The starting design, a 115-residue nanobody, had no settled position when modelled against its target, the nitrous oxide reductase accessory protein NosL from Pseudomonadota. All structures and binding outcomes here were computed predictions, not measurements.

Target sequence: MKCKRNAAALAALLLLLAGCGDAARSLAAGEPVDDAVCALDGMSLKDYPGPKAQIVFRDGRIDYFCSLSELFEVLFGDDGQRGIGASYVQDMGKADWSKPRGHWIEARSAFYVIESRAQGAMGPTIGTFAGKEDAQAFAAREGGRVLDYSQIKPGVLKPGTRPGHDAHDDSMR

Starting design: QLQLVESGGGLVQAGGSMRLSCAASRNVNDGPMGWHRQAPGKQRELVAKIRGDRISYADSVKGRFTISRDNTKNTVYLQMNSLKVEDTAVYYCAAADREEKKRYWGQGTQVTVSS

Folding the sequences together gives this model.
């Protein structure tokens, strides 16, 4: 009765390869395929300018997001952290704003430029950068404020702030 | 698997109003629905989207356009007021099924705003 031992060994080997290989690689950023869609709105990820984001789940699934606002909507949701292995954004110090590709960096290590005039799919969008100097240069050109990851909290990105002029809206809050 | 049928487009004078409708052939499992547009020679742009109670608008249409939906009819609407010539475009309905993680498009409806 050899079939059981061989089938178990082959199945165990395949499971170990898939599990070990997938688990070992499941936390790394993936480059989206050309027809990848944004998890929250179903739109083609590659049709719009501005930095994209992804969540790599512990089981190896990847969700892509058309903007940082969408990423943080998930991360701040009640169940948004469940099963997350890692989160990535694009370094716009290196990627092209109009057609960003590659240059994935950990969201926790990125610098964020909010409230700038730089355009995404629906108007101004958040920029992301690996280096603080690149974020500061971007803010000098496009306006806005530079934040690190720990400063991104619920309410900081909330829609409903009055549209700013070239300078940030300075109304007495 | 999912068909989206737009209606309501046509010709309208600047300053006028128009309402677009998009009926989905089935429920999209709490997935988003929305409207995009593409003017000649331009990139397609997202105009408005709705998912549950969350609504977003492109800055170019805020205050003039209103998206809404009727879940009992699997239909999304775009009310377009104070129309401008630059709103002239083919308008596409889009939806994503949350469970399939797949995007679906309608065939598009022409909106032409004359000055």
């Amino acid at each position: 009765m050899k079939c059981k031992r061989n089938a178990a060994a082959l199945a165990a080997l395949l499971l170990l390869l898939a599990g070990c290989g997938d688990a070992a690689r499941s936390l790394a950023a993936g480059e989206p395929v050309d027809d990848a869609v944004c998890a929250l709105d179903g739109m083609s990820l590659k049709d719009y300018p501005g930095p994209k984001a992804q969540i790599v789940f512990r089981d190896g699934r990847i969700d892509y997001f058309c903007s940082l606002s969408e990423l943080f909507e998930v991360l701040f949701g009640d169940d948004g952290q469940r099963g997350i292995g890692a989160s990535y954004v694009q370094d716009m110090g290196k990627a092209d704003w109009s057609k960003p590709r590659g240059h994935w960096i950990e969201a926790r290590s990125a610098f964020y430029v909010i409230e700038s005039r730089a355009q995404g799919a629906m108007g101004p969008t958040i920029g992301t950068f690996a280096g603080k100097e690149d974020a500061q240069a971007f803010a000098a050109r496009e306006g806005g404020r530079v934040l690190d990851y720990s400063q991104i909290k619920p309410g900081v990105l909330k829609p409903g702030t009055r549209p700013g002029h070239d300078a940030h809206d300075d109304s007495m809050r | 698997q999912l068909q989206l049928v737009e209606s309501g487009g046509g010709l309208v004078q600047a300053g006028g109003s128009m309402r677009l409708s998009c009926a989905a052939s089935r429920n999209v499992n709490d997935g988003p629905m929305g409207w995009h547009r593409q003017a000649p020679g331009k990139q397609r742009e997202l105009v408005a989207k709705i998912r549950g109670d969350r609504i977003s608008y492109a800055d170019s249409v805020k205050g003039r356009f209103t998206i809404s939906r009727d879940n009992t009819k699997n239909t999304v609407y775009l009310q377009m007021n104070s129309l401008k010539v630059e709103d002239t475009a083919v308008y596409y309905c889009a939806a994503a099924d949350r469970e399939e993680k797949k995007r679906y498009w309608g065939q598009g409806t022409q909106v032409t705003v004359s000055s």

Residues were numbered sequentially along each chain, without an antibody numbering scheme. All mutations were in the binder, and each mutant was made from, and compared with, the best design so far.

The first mutant carried R98L in CDR3, where the arginine had no contacts that could be reliably assigned. Its predicted affinity for the target was higher than that of the starting design, and it became the best design so far. The binder now took up a defined position, with L98 against target A39. A hydrophobic side chain probably suited this small nonpolar spot on a target loop better than a charged one.

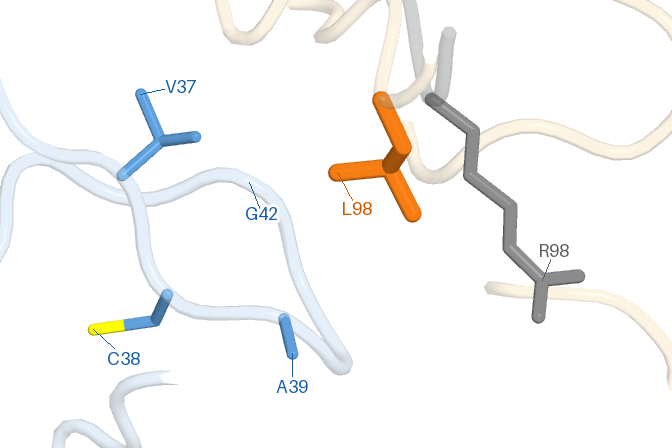
R98L near target V37, C38, A39 and G42, with the old binder laid onto the new pose (old side chain gray, new one orange, target residues blue). Dashes in these pictures mark polar contacts in a single prediction; a bond that most other predictions lack is treated as absent in the text.

The next mutant combined G52K in CDR2 with A96V and L98R in CDR3. G52 had made no steady contact, A96 had rested on target G42, and L98 on target A39. In this mutant, the modelled interaction was greatly weakened. The binder no longer had a dependable placement. Undoing the leucine may have contributed, as may crowding by the valine, but the three effects could not be separated.

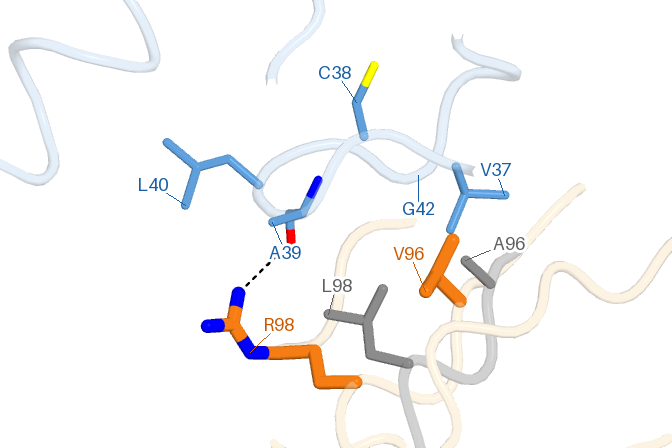
A96V and L98R beside target V37, C38, A39, L40 and G42.

R103L replaced a CDR3 arginine that lay along target G42, M43 and S44. The result was predicted to be a far worse binder. No reliable arrangement of the complex emerged. Leucine lacks both the reach of arginine and its hydrogen-bonding tip, either of which may have mattered along this loop.

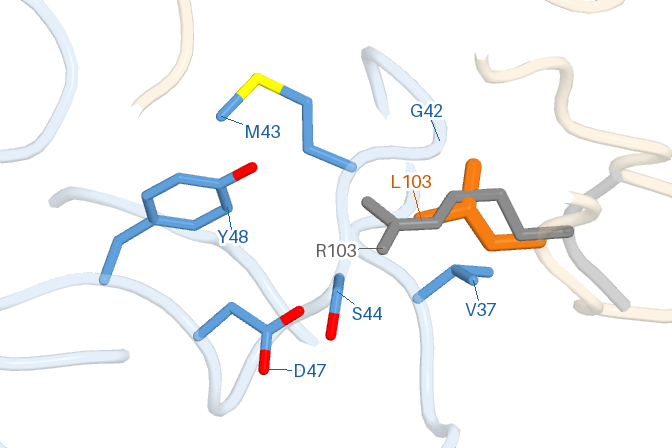
R103L with target V37, G42, M43, S44, D47 and Y48.

R51F changed a CDR2 arginine that hydrogen-bonded to the backbone of target A39. Computed binding was sharply diminished. The nanobody could not be placed with any certainty. A phenylalanine side chain cannot donate that hydrogen bond, so the mutation probably removed a polar anchor.

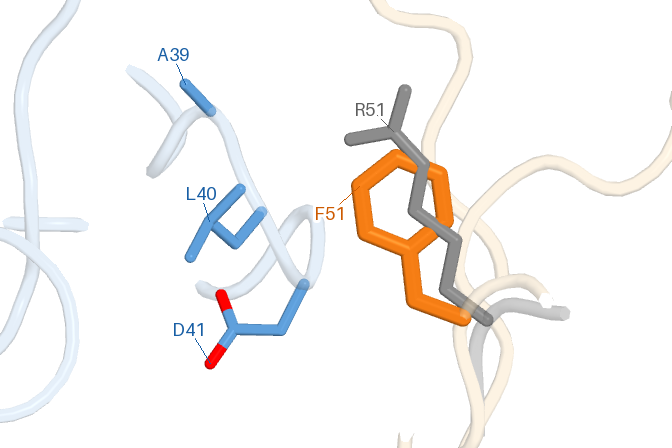
R51F, laid onto the earlier design's pose, near target A39, L40 and D41.

In CDR1, P32V replaced a proline that sat against target D41. The complex was predicted to form less readily. V32 touched target L40 as well as D41, and binder K101 gained a salt bridge to target D63. However, binder K49 left target M122, and binder R51 lost its hydrogen bond to target A39. The rigid proline may have helped hold the binder in a way that favored those CDR2 contacts.

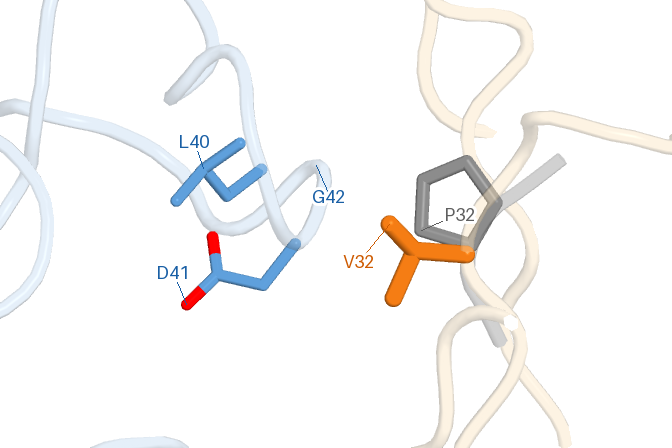
P32V next to target L40, D41 and G42.

R54K exchanged one positive residue for another in CDR2, where the arginine had touched target L40 and formed a salt bridge with target E73. With R54K, predicted binding improved, and the mutation was carried forward alongside R98L. K54 still touched E73, but the salt bridge passed to binder R51, which also met target L40 and gave up its bond to target A39. Binder K101 gained a salt bridge to target D63. The smaller lysine plausibly left room for R51 to pair with the glutamate on the target's helix.

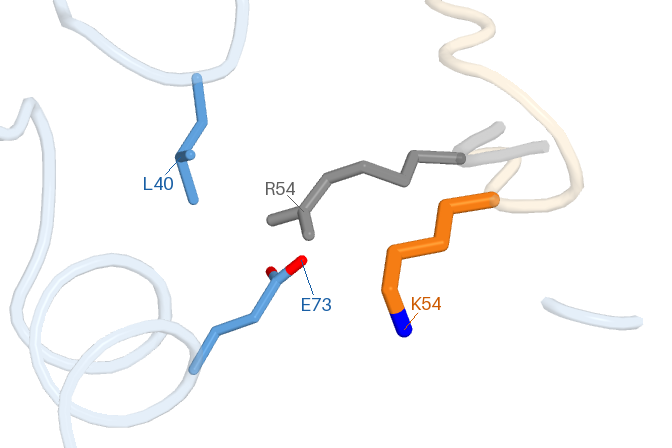
R54K with target L40 and E73.

Y57R altered a CDR2 tyrosine that only grazed target M122. Predicted affinity was far lower than for the best design so far. R57 brushed target M122 and D169, while binder K49 lost its contact with M122 and binder R51 lost both target L40 and the salt bridge to target E73. The cost therefore seemed to arise indirectly, through disturbance of other CDR2 residues.

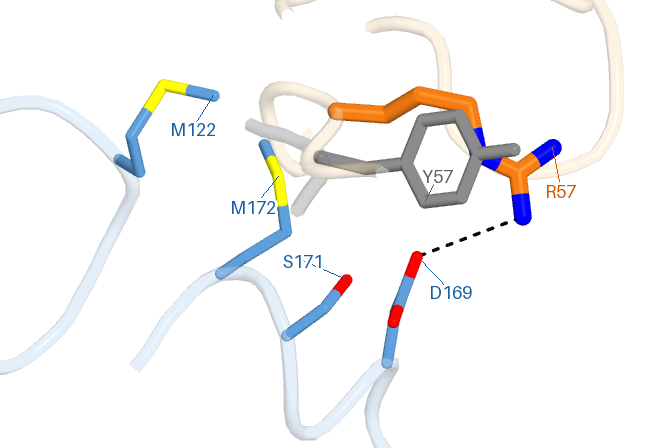
Y57R near target M122, D169, S171 and M172.

R51Y replaced the arginine that now lay against target L40 and D41 and paired with target E73. In this mutant, the predicted interaction was much weakened. The binder had no clear position on NosL. Tyrosine can donate a hydrogen bond but carries no positive charge, and together with R51F this suggested that an aromatic ring could not stand in for arginine here.

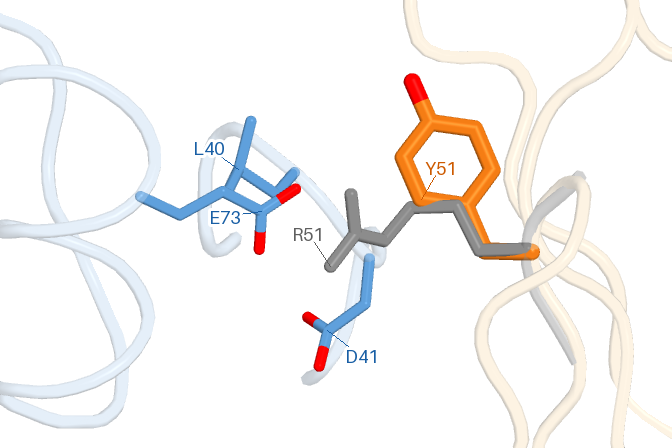
R51Y, laid onto the earlier design's pose, with target L40, D41 and E73.

S56G removed a small CDR2 side chain that rested on target M122. The mutant was computed to be a much worse binder. Its placement was too uncertain to assign contacts. Glycine offers no side chain to the methionine and makes a backbone more flexible, and either effect could have unsettled CDR2.

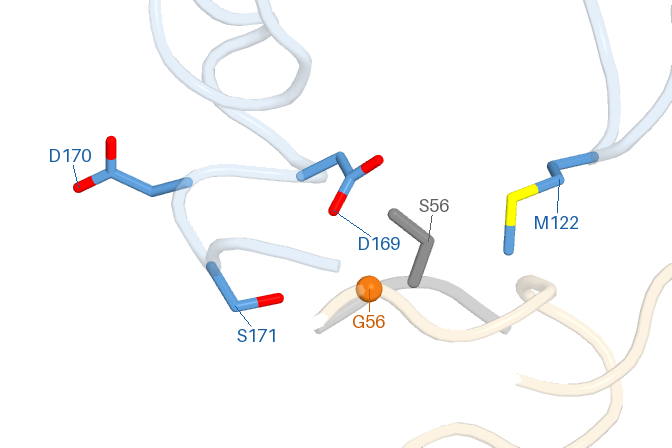
S56G beside target M122, D169, D170 and S171.

R103H put a histidine in place of the CDR3 arginine that spanned target G42, M43 and S44. Predicted binding was diminished. H103 kept the contact with G42 and picked up target V37, but no longer reached M43 or S44. The shorter, mostly neutral side chain apparently could not cover the same stretch of loop.

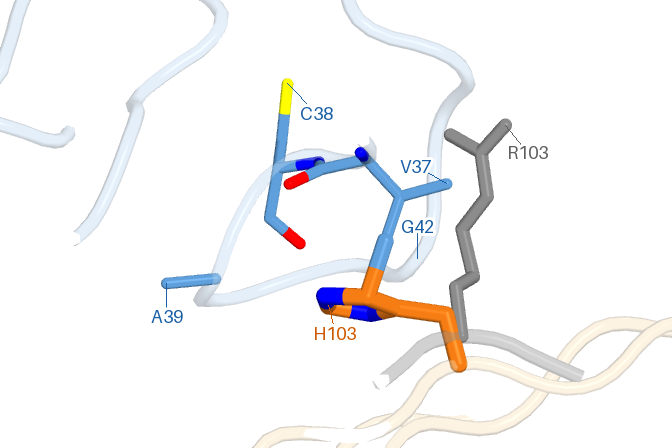
R103H near target V37, C38, A39 and G42, with the old binder laid onto the new pose.

R51W and S56V in CDR2 came together with A96N in CDR3. R51 had engaged target L40, D41 and E73, S56 had met target M122, and A96 had sat on target G42. This complex was expected to form far less readily. No trustworthy binding geometry was found. Losing the arginine might have been enough, given the other aromatic replacements at that position, but none of these three mutations was tested alone.

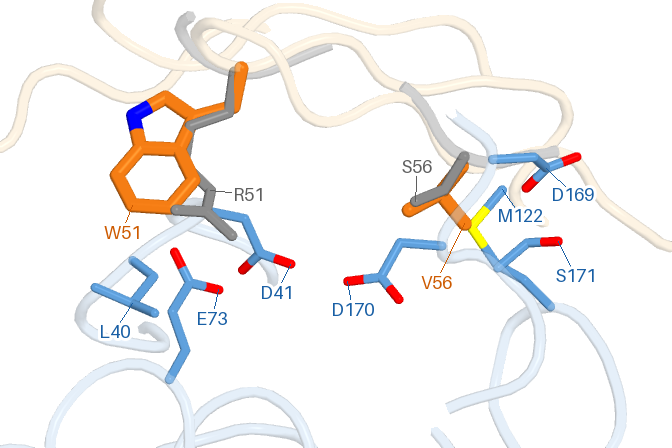
R51W and S56V, laid onto the earlier design's pose, with target residues including L40, D41, E73 and M122.

A58R enlarged a CDR2 alanine that had been in light contact with target M122. With A58R, modelled binding weakened. R58 made a hydrogen bond to the backbone of target A121, so the contacts did not explain the decline. One possibility was that confining a long, charged side chain cost more than the bond returned.

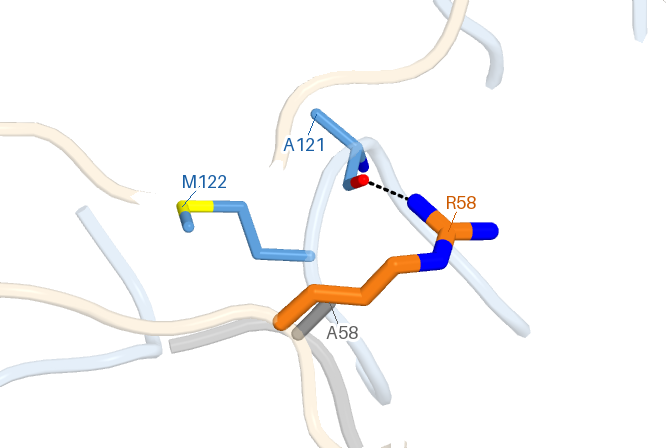
A58R next to target A121 and M122.

S56R placed an arginine where the CDR2 serine met target M122. Computed affinity was far lower than for the best design so far. The binder lost its defined position. Since glycine had also fared badly, this site seemed to need a side chain, but a compact one.

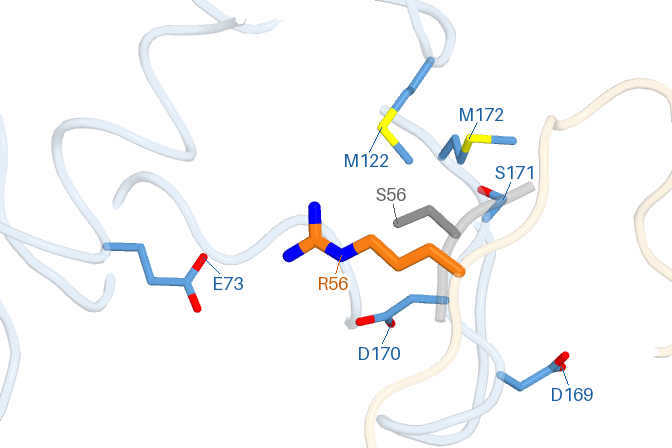
S56R among target E73, M122, D169, D170, S171 and M172.

I55P, S56T and Y57P changed three consecutive CDR2 residues. I55 had skimmed target H168 and D169, S56 had rested on target M122, and Y57 had just reached the same methionine. In this mutant, the predicted interaction was strengthened, and all three mutations were carried forward. P55 made no steady contact, T56 stayed against M122, and P57 grazed it. Binder A58 now settled onto M122 and binder D59 onto target G123, while binder K54 left target E73. The prolines may have stiffened the segment in a shape that suited this target loop, though no single mutation could be credited.

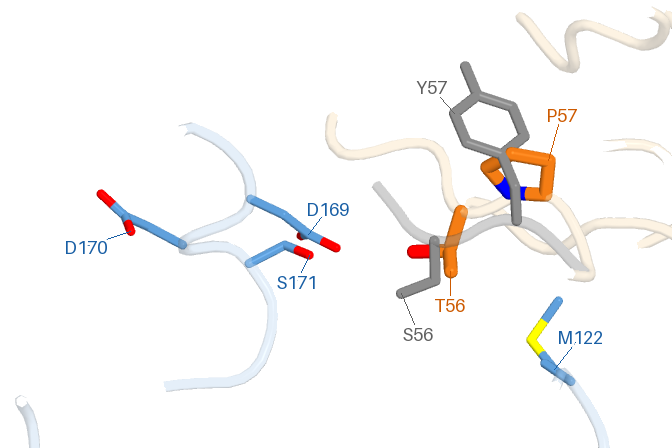
S56T and Y57P with target M122, D169, D170 and S171.

Another mutant combined M33V in CDR1, P57Y in CDR2 and R103L in CDR3. M33 had no lasting target contact, and P57 lightly touched target M122. R103 lay along target G42, M43 and S44, and now also hydrogen-bonded to the G42 backbone. The combination was predicted to be a far worse binder. It found no definite seat on the target. R103L was a likely contributor, having been harmful alone, but the other two mutations could also have played a part.

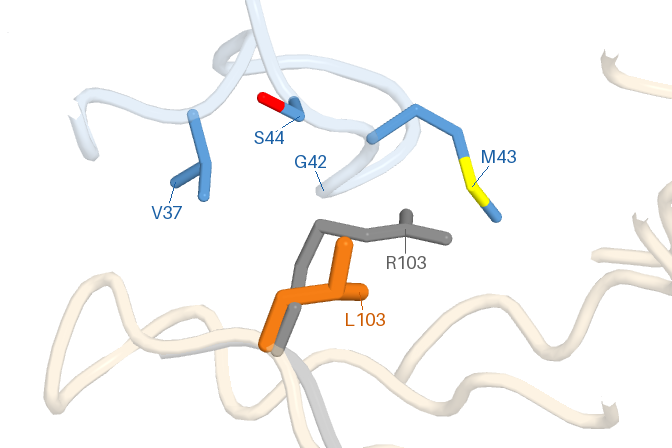
R103L beside target V37, G42, M43 and S44.

T56G was then combined with P57Y and R103L. T56 had pressed on target M122, P57 had brushed it, and R103 had held the target loop from G42 to S44. Predicted binding was greatly diminished. The binder kept a defined position, but G56 and Y57 only grazed M122, and binder D59 lost target G123. L103 touched target M43 and S44 but neither contacted nor bonded to G42. The hold on both target loops appeared to have loosened at once.

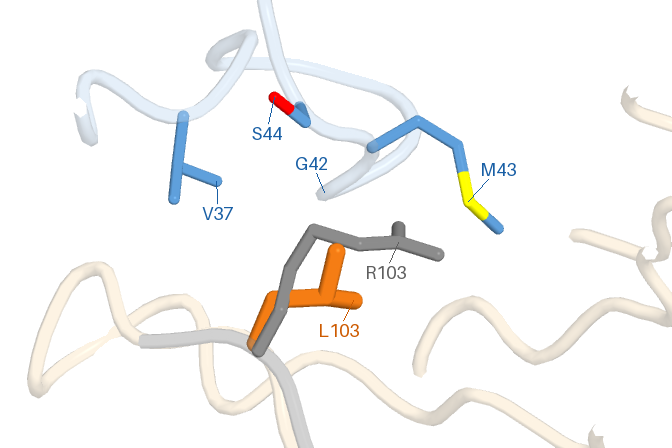
R103L in the mutant that also carried T56G and P57Y, with target V37, G42, M43 and S44.

P57Y was also tried with L98R and R103Q. P57 had skimmed target M122, L98 had lightly touched target C38, A39, L40 and G42, and R103 had bonded to G42 while lying along target G42 to S44. The complex was predicted to form much less readily. The binder shifted on the target: Y57 still grazed M122, R98 made no steady contact, and Q103 touched only G42. Binder K54 gained a salt bridge to target E73, which apparently could not make up for the reduced CDR3 contact.

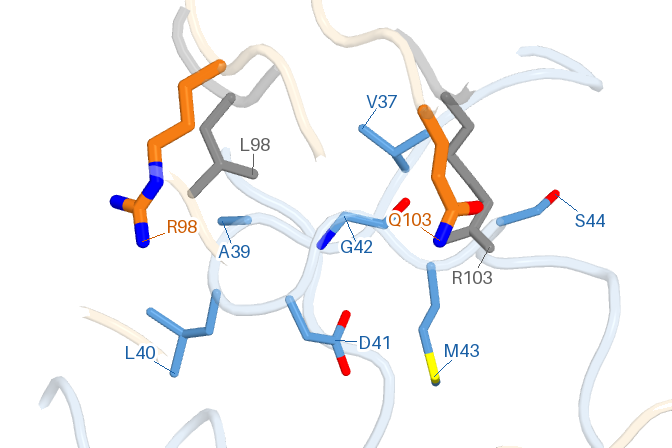
R103Q and L98R near target V37 and the stretch from A39 to S44.

The best design overall was the one carrying R54K, I55P, S56T, Y57P and R98L. It was predicted to bind far better than the starting design, although confidence in its modelled interface was only moderate.

Final design: QLQLVESGGGLVQAGGSMRLSCAASRNVNDGPMGWHRQAPGKQRELVAKIRGDKPTPADSVKGRFTISRDNTKNTVYLQMNSLKVEDTAVYYCAAADLEEKKRYWGQGTQVTVSS

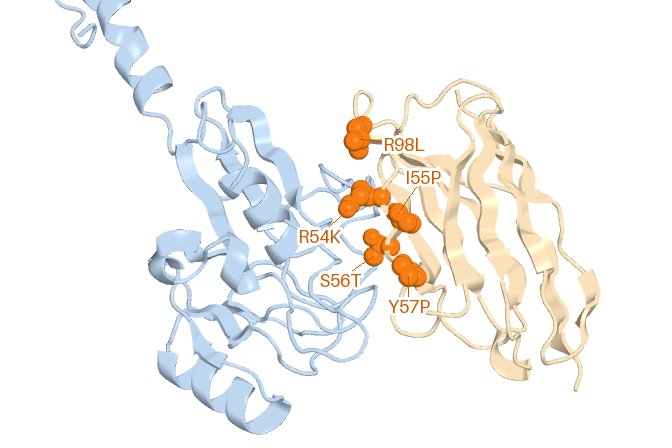
The whole final complex, with the target pale blue, the binder pale orange and the side chains that differ from the start as orange spheres.

The predictions favored a binder that held two NosL loops and offered positive charges to the acidic residues nearby. On the target loop from V37 to S44, they favored arginine at binder position 103, long enough to cover G42 to S44 and able to bond to the backbone. They also preferred proline to valine at position 32 and leucine to arginine at position 98, while the small binder A96 sat against target G42. At the loop around target M122, they favored a compact serine or threonine at binder position 56, alanine at 58, and the P55, T56 and P57 segment taken as a whole.

Among the charged contacts, the best supported was binder R51, which paired with target E73 once position 54 was lysine. Binder K49 paired with target D41 and E70, and binder K101 with target D63. From the framework, H36 hydrogen-bonded to target Y48, L46 lay against target M43 and M122, and D59 made a backbone hydrogen bond with M122. These five residues were never mutated, so their importance was inferred from the structure alone.

The predictions disfavored aromatic residues at binder position 51, leucine or histidine at 103, glycine at 56, and arginine at 56, 57 or 58. A new hydrogen bond or salt bridge was not enough by itself to improve predicted binding, particularly when it came with lost contacts on either target loop.